# Substitutions in a minibinder against ZraR

The target is the transcriptional regulatory protein ZraR from Rosistilla.

Target sequence: MSHITHRHRGSATVLVVDPRPVSLTALAAVIDSQGYECYCARNAKAACKAVEQRPIDMILWDVADDAAAAIDQIHALRELHPEPLADVPVILIAESCWAGLETRLDPISPARCLFKPLDPNTLIDLIQQSLWVPHVIRGHHLNVKKPLQPGWVKL

Starting binder sequence: GKTSEERYDREFVQLLAKAIKELIKDTGDEEEVIRFFKRMMKRLKEIYREDDEDDPEFPDPEERGEELEEAARLFAAFFEAFEERKKRKQ

Computed backbone of the complex, before any changes:
């Protein structure tokens, strides 16, 4: 028996950036399945437009073939929109060949990495952890689950 | 290689399957899954429309066409599978 019988859809907003349409749509599908609002962008220009039009609670960014370009683009995005994006967490998605990427994230902090192949459960958990922050939790996003294992940085 | 392409398709299918399973688990309403597929197809079409051919960094037409066809094929197959399942329940 459940004492809570409903969910609040769309209370958290995730921007997904990925230059590949199939990958982008699949990521958006996972995010949408969790009840979050999801906005898609294939490049930094589209990401910038999305940020200007809607509040964004976190960003998921596939670095594709050029992780350095992705970091530069995210850095530039935060510099153009410091108040809305200063504390918005970013999750970079990268091929395992980019294993050193985590040491290069200081310019775009707060930021984390997730390496392919993607486990959907791990992706969902990481998104939930990223949304479990004070400005998201303060009663505005009731569908954000408390993370079971905070501090994924410990791995 | 062909092996690399097969692995890519499998990973995307796994992500989509997970999303569908989560949606069914949360709502228990297959009509919501159908609306979800329609929303994803609309999103896919919007993504391909935003690929402005005037962008000098835009992929060449042949490469873009192959990605578009693959993405459309994947979503059409999933949508048809759900439509067939819904018809059997009616």
């Amino acid at each position: 028996m459940s004492h809570i019988t409903h969910r609040h859809r769309g209370s958290a907003t995730v921007l997904v950036v990925d230059p590949r349409p199939v990958s982008l749509t699949a990521l958006a599908a996972v995010i949408d399945s969790q009840g979050y609002e999801c906005y898609c962008a294939r490049n930094a220009k589209a990401a910038c437009k999305a940020v200007e039009q809607r509040p964004i609670d976190m960003i998921l960014w596939d670095v594709a073939d050029d992780a350095a370009a992705a970091i530069d683009q995210i850095h530039a995005l935060r510099e153009l929109h410091p108040e809305p994006l200063a504390d918005v967490p970013v999750i970079l998605i990268a091929e395992s060949c980019w294993a050193g990427l985590e040491t290069r994230l200081d310019p775009i902090s707060p930021a984390r990495c997730l390496f392919k192949p993607l486990d959907p459960n791990t992706l969902i958990d990481l998104i939930q952890q990223s949304l479990w922050v004070p400005h998201v939790i303060r009663g505005h996003h009731l569908n954000v689950k408390k993370p079971l294992q905070p501090g994924w940085v410990k791995l | 290689g062909k092996t690399s392409e097969e692995r890519y398709d499998r990973e995307f299918v796994q992500l989509l399957a997970k999303a569908i399973k989560e949606l069914i688990k949360d709502t228990g309403d297959e009509e919501e899954v159908i609306r979800f597929f329609k929303r994803m197809m609309k999103r896919l079409k919007e993504i391909y429309r935003e690929d402005d051919e005037d962008d000098p960094e835009f992929p060449d037409p042949e490469e873009r066409g192959e990605e578009l066809e693959e993405a459309a094929r994947l979503f059409a197959a999933f949508f048809e599978a759900f439509e067939e399942r819904k018809k059997r329940k009616q």

All structures and effects on binding are computed rather than measured, and reflect how a structure prediction model rates the interface.

## L23->M and E67->N

Q: How do these substitutions in binder helices 2 and 4 compare with the starting design, our first reference?

A: The mutant is inferior by the score. L23 only grazes target S33, and E67 target P21 and V22. The mutant cannot be placed reliably, and such light contacts do not explain why.

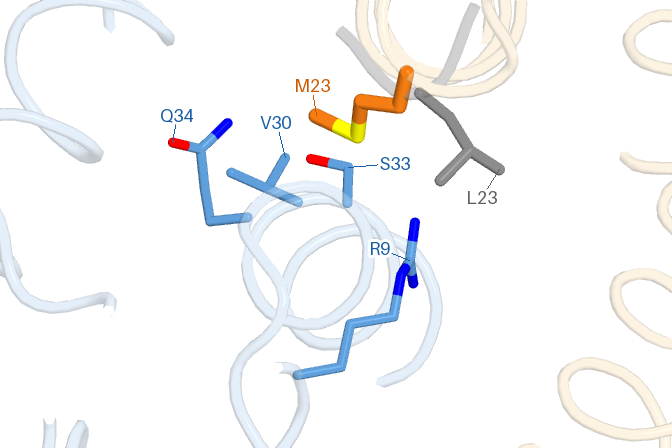
L23->M overlaid on the reference pose near target V30, S33 and Q34, with the old side chain gray, the new one orange and target residues blue. Dashes in these pictures mark polar contacts in a single prediction; the text follows the consensus of the predictions, so the two can differ.

## E11->D, F12->M, E22->I and I47->V

Q: What follows from three substitutions in helix 2 and one in helix 3?

A: Predicted affinity rises sharply, and this mutant becomes the reference. F12 lay against target V22, S23 and A26; flexible M12 gives up V22 but reaches L27 and K116. D11 settles against target P117, and I22 meets target P120, a nonpolar surface that plausibly suits it better than glutamate. V47 keeps target C40 and R42 but loses P21 and L24.

The pose also shifts, and binder Y8 gains hydrogen bonds to target D62 and K116. No single substitution can take the credit.

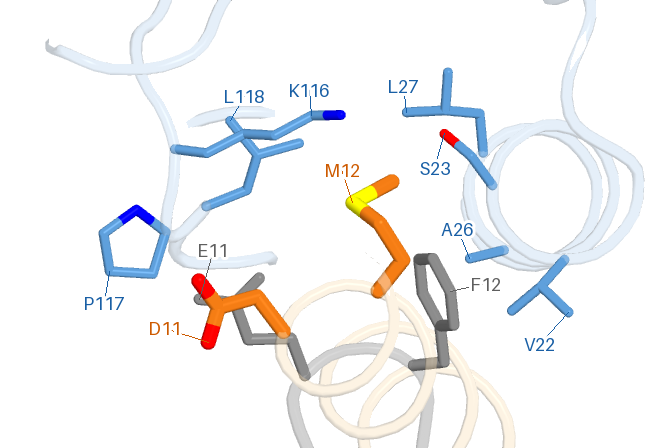
F12->M and E11->D near target S23, A26, L27, K116 and P117.

## F36->Y

Q: What does adding a hydroxyl to this helix 3 ring do?

A: The mutant is predicted to bind more weakly. F36 rests on target A29 and D32, whereas Y36 hydrogen-bonds to D32 and touches S33. The pose moves, and binder L15, L16 and A19 lose contacts with target A26, T25 and A29, respectively. The new bond probably fails to repay that lost packing.

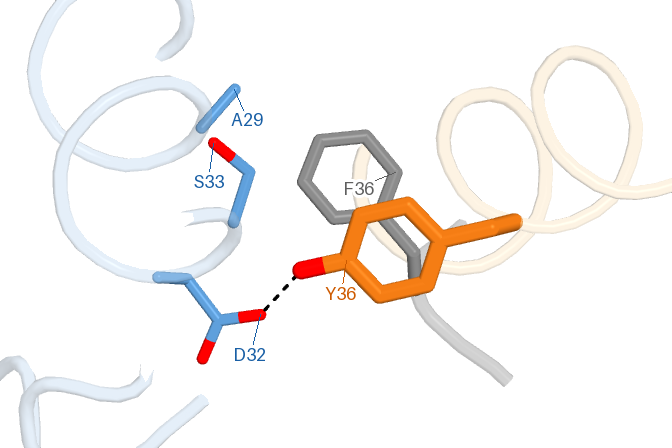
F36->Y beside target A29, D32 and S33.

## D26->R

Q: Does reversing this charge in helix 2 matter?

A: Predicted affinity is about the same, so the reference stays. D26 skims target R7 and Q34. R26 hydrogen-bonds to the backbone of target S33, while binder R43 loses its bond to the backbone of target C38, possibly an even trade.

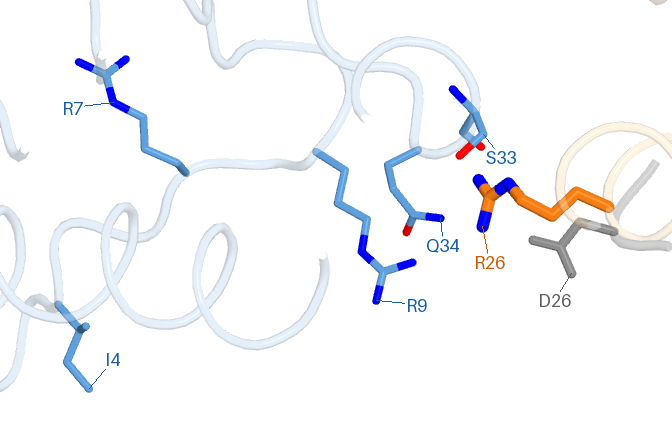
D26->R near target R7, S33 and Q34.

## M40->Q and D52->E

Q: How does this pair in helix 3 fare?

A: Predicted affinity falls. M40 covers target T25, A28 and A29; polar Q40 keeps only A29 and hydrogen-bonds to target D32. E52 loses the faint contact D52 had with target K49, and binder Y8 loses its hydrogen bonds. Reduced nonpolar packing is a plausible cause, though the two substitutions are not separated here.

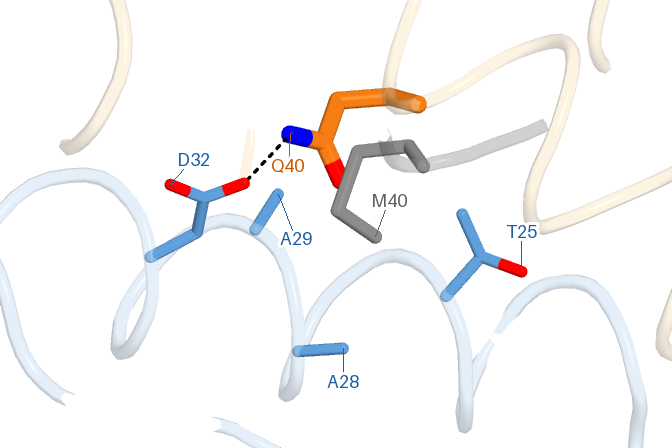
M40->Q near target T25, A28, A29 and D32.

## E70->D

Q: What happens when this helix 4 acid is shortened?

A: The mutant is level with the reference by the score and is not kept. E70 touches target V22, while D70 has no lasting contact. Binder L44 and Y48 pick up target P21, and binder L16 loses target T25. The E70 contact appears dispensable.

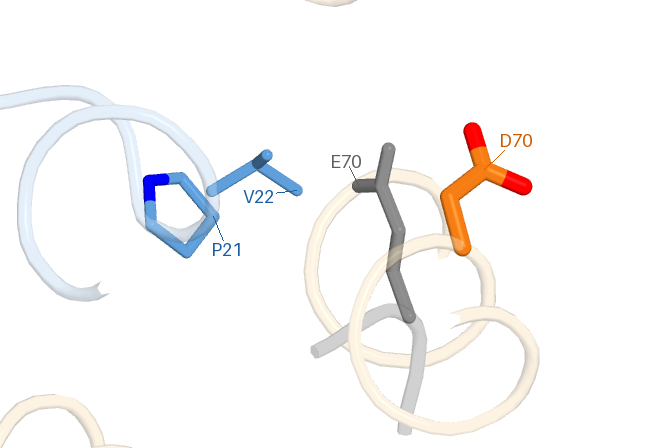
E70->D near target P21 and V22.

## M12->W

Q: What is the effect of tryptophan at this helix 2 position?

A: Predicted affinity is far lower. M12 fits among target S23, A26, L27 and K116, but W12 leaves the binder without a dependable pose. Since the site has accommodated phenylalanine and methionine, the larger double ring is probably too bulky.

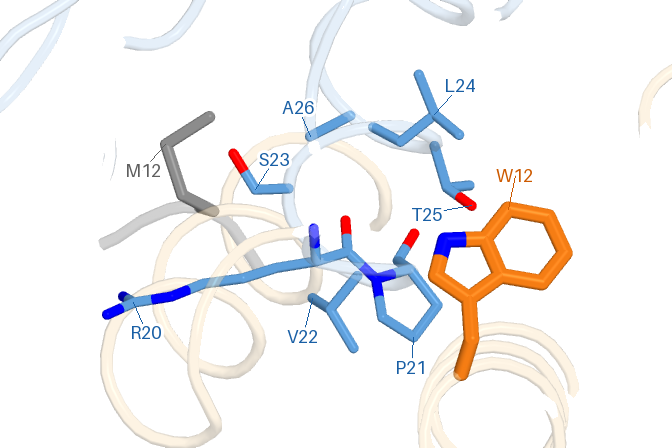
M12->W overlaid on the reference pose, near target R20 through A26.

## D9->M, L23->D, P59->E and E67->D

Q: How does the binder respond to two loop substitutions plus one each in helices 2 and 4?

A: It is predicted to bind much more weakly. In the reference, D9 brushes target V22, L23 meets target S33, P59 leans on target R42, and E67 touches target P21 and forms a salt bridge with R42. No trustworthy pose emerges for the mutant. Shortening E67 could break that bridge, and D23 replaces a nonpolar contact with a charge, but any of the four might be responsible.

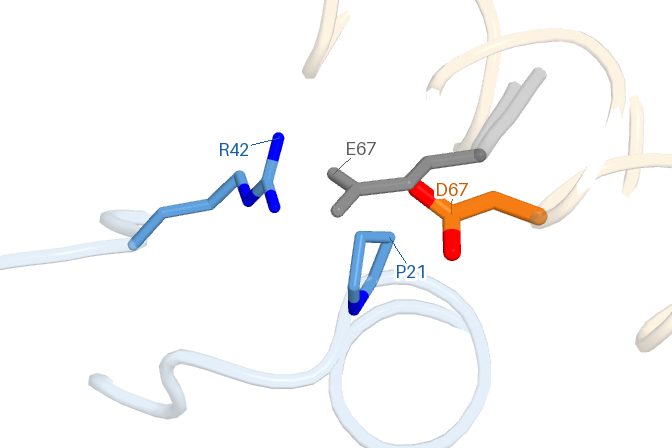
E67->D beside target P21 and R42.

## L23->G and V47->L

Q: What comes of removing a side chain in helix 2 while enlarging one in helix 3?

A: The mutant is far inferior by the score, and its placement is uncertain. In the reference, L23 contacts target S33, and V47 target C40 and R42. Glycine removes packing and tends to destabilize helices, but this pair alone cannot assign blame.

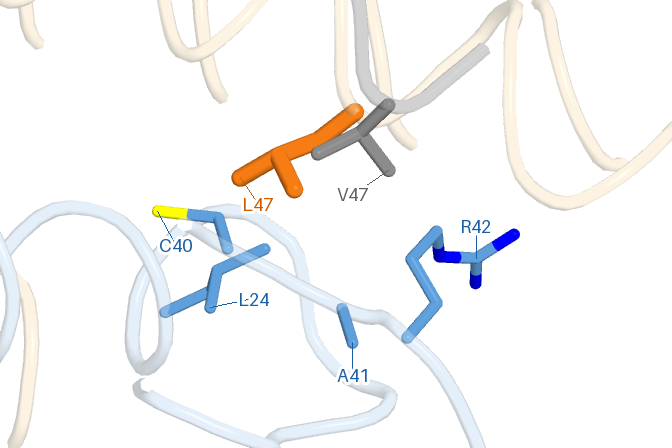
V47->L overlaid on the reference pose, near target L24, C40, A41 and R42.

## D55->E

Q: What does lengthening this loop acid do?

A: Predicted affinity drops steeply. D55 lies against target K45, and with E55 no convincing complex is found. The charge is unchanged, and the contacts do not explain so large an effect.

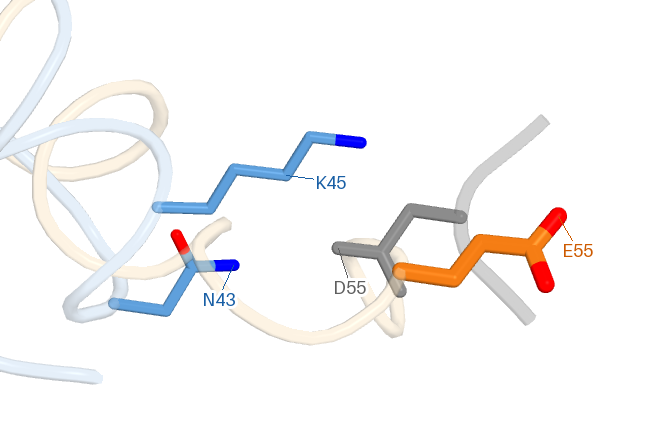
D55->E overlaid on the reference pose, near target N43 and K45.

## K18->Q and D26->E

Q: How do these two helix 2 substitutions fare?

A: The mutant is predicted to bind more tightly and becomes the reference. Q18 retains the contact K18 made with target P120. Where D26 only skimmed target R7 and Q34, E26 makes a backbone hydrogen bond with R7 and another hydrogen bond with Q34. Binder Y48 also gains target P21. Glutamate's extra reach may help, though its effect cannot be separated from that of Q18.

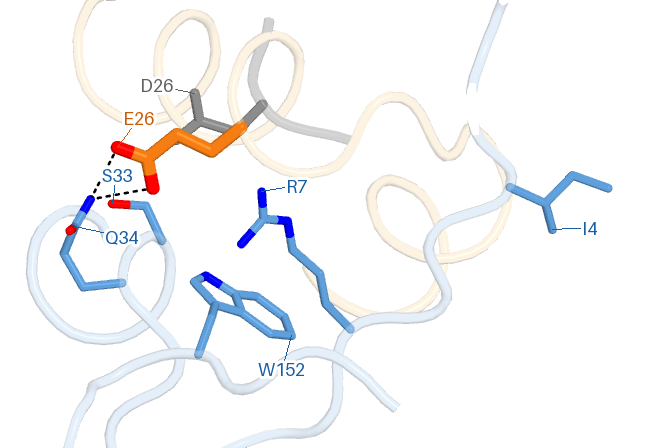
D26->E near target R7, S33 and Q34.

## M40->Q

Q: What does this helix 3 substitution do alone?

A: Predicted affinity is much lower. Again Q40 trades contacts with target T25 and A28 for a hydrogen bond to D32. Binder A19, L23 and E26 also lose contacts. With the substitution isolated, the likely lesson is that this patch needs nonpolar coverage more than a polar partner.

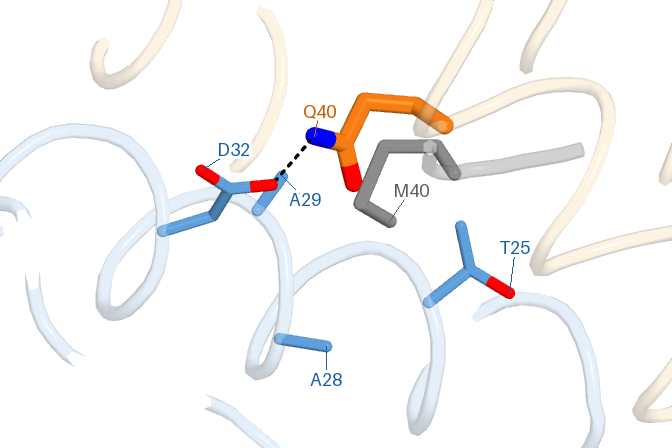
M40->Q beside target T25, A28, A29 and D32.

## V47->L

Q: What does leucine alone do at this helix 3 position?

A: The mutant is superior by the score and becomes the reference. V47 touches target L24, C40 and R42; L47 keeps the last two. The pose shifts, bringing binder I22 against target S33 and binder D11 against target P117, though also near the like-charged E95. Binder E26 loses its bond to target Q34.

Since L47 gains no partners, the benefit may come from reseating the binder, or from leucine suiting a helix better than valine.

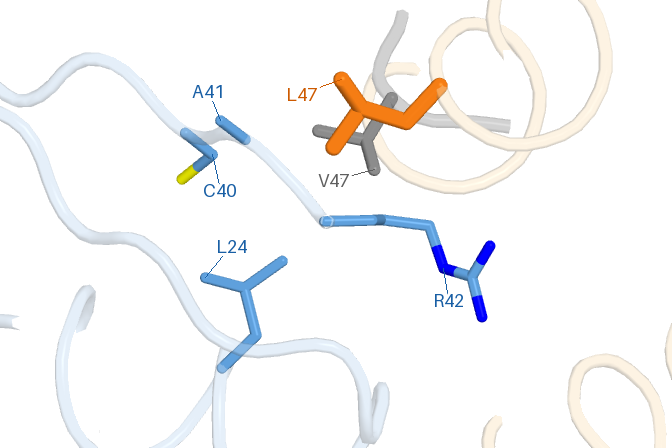
V47->L near target L24, C40, A41 and R42.

## K2->L and D51->V

Q: What follows from nonpolar residues in the N-terminal loop and helix 3?

A: Predicted affinity falls sharply, and no pose can be trusted. K2 has no persistent target contact, and D51 only brushes target R42 and N43. Losing an acid near R42 might matter, but these sparse contacts leave the cause unresolved.

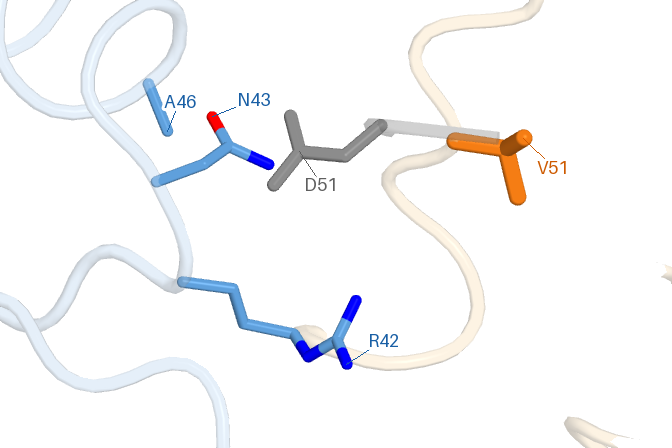
D51->V overlaid on the reference pose, near target R42, N43 and A46.

## L23->F and Y48->F

Q: How does phenylalanine fare at these positions in helices 2 and 3?

A: The mutant is predicted to bind far more weakly. F23 touches target S33, as L23 does. Y48 rests against target R42 and hydrogen-bonds to it, whereas F48, lacking the hydroxyl, contacts target P21 instead. Binder L16 and F36 lose target T25. The missing R42 bond is a reasonable suspect, but the bulk of F23 may contribute.

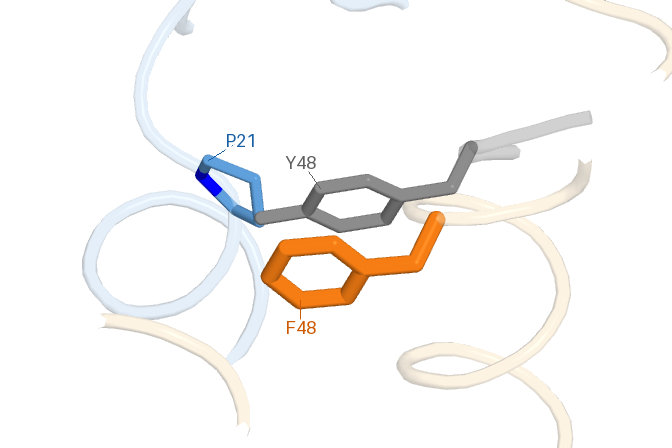
Y48->F near target P21, with the old binder overlaid on the new pose.

## L23->G

Q: What does glycine alone do here in helix 2?

A: Predicted affinity is far lower. The side chain that met target S33 is gone, and the binder has no reliable placement. Leucine probably supports both the contact and the helix. This also suggests that G23 drove the loss when paired with V47->L, although the references differ.

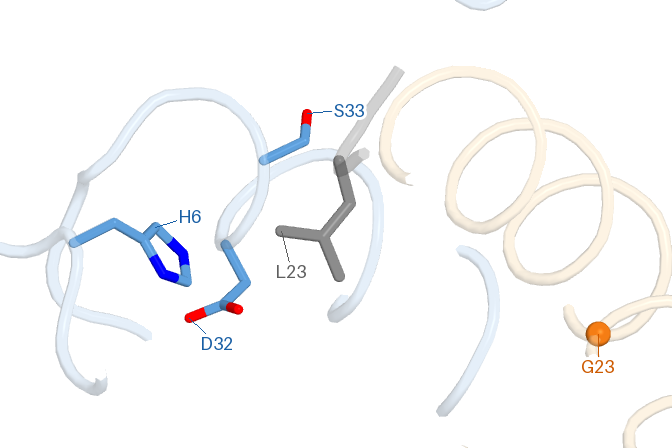
L23->G overlaid on the reference pose, near target H6, D32 and S33.

## What the predictions favor

The best design is the mutant with V47->L alone added to its reference, and it is predicted to bind far more tightly than the start. Overall it carries E11->D, F12->M, K18->Q, E22->I, D26->E and I47->L.

Final binder sequence: GKTSEERYDRDMVQLLAQAIKILIKETGDEEEVIRFFKRMMKRLKELYREDDEDDPEFPDPEERGEELEEAARLFAAFFEAFEERKKRKQ

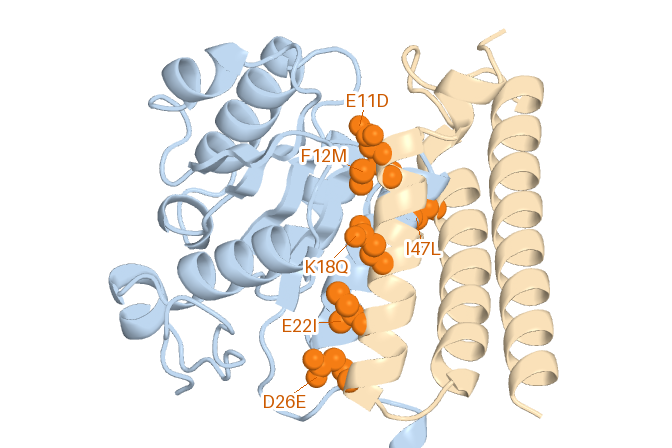
The final complex, with the target pale blue, the binder pale orange and side chains that differ from the start as orange spheres.

The predictions favor nonpolar coverage of the target helix running from P21 to S33. Binder M12, L15, L16, A19, F36 and M40 supply most of it, with M12 and L15 also reaching target L118. Binder I22 and L23 meet target S33, and leucine is preferred to valine at binder position 47, against target C40 and R42.

Polar partners border this core in the model: binder R39 pairs with target D32, binder D9 with target K116, and binder Y48 and E67 with target R42. Their individual contributions are not isolated.

In the binder, the predictions argue against tryptophan at 12, glycine at 23, glutamate at 55, and tyrosine at 36 or glutamine at 40, both of which gain a hydrogen bond to target D32 at the expense of nonpolar packing.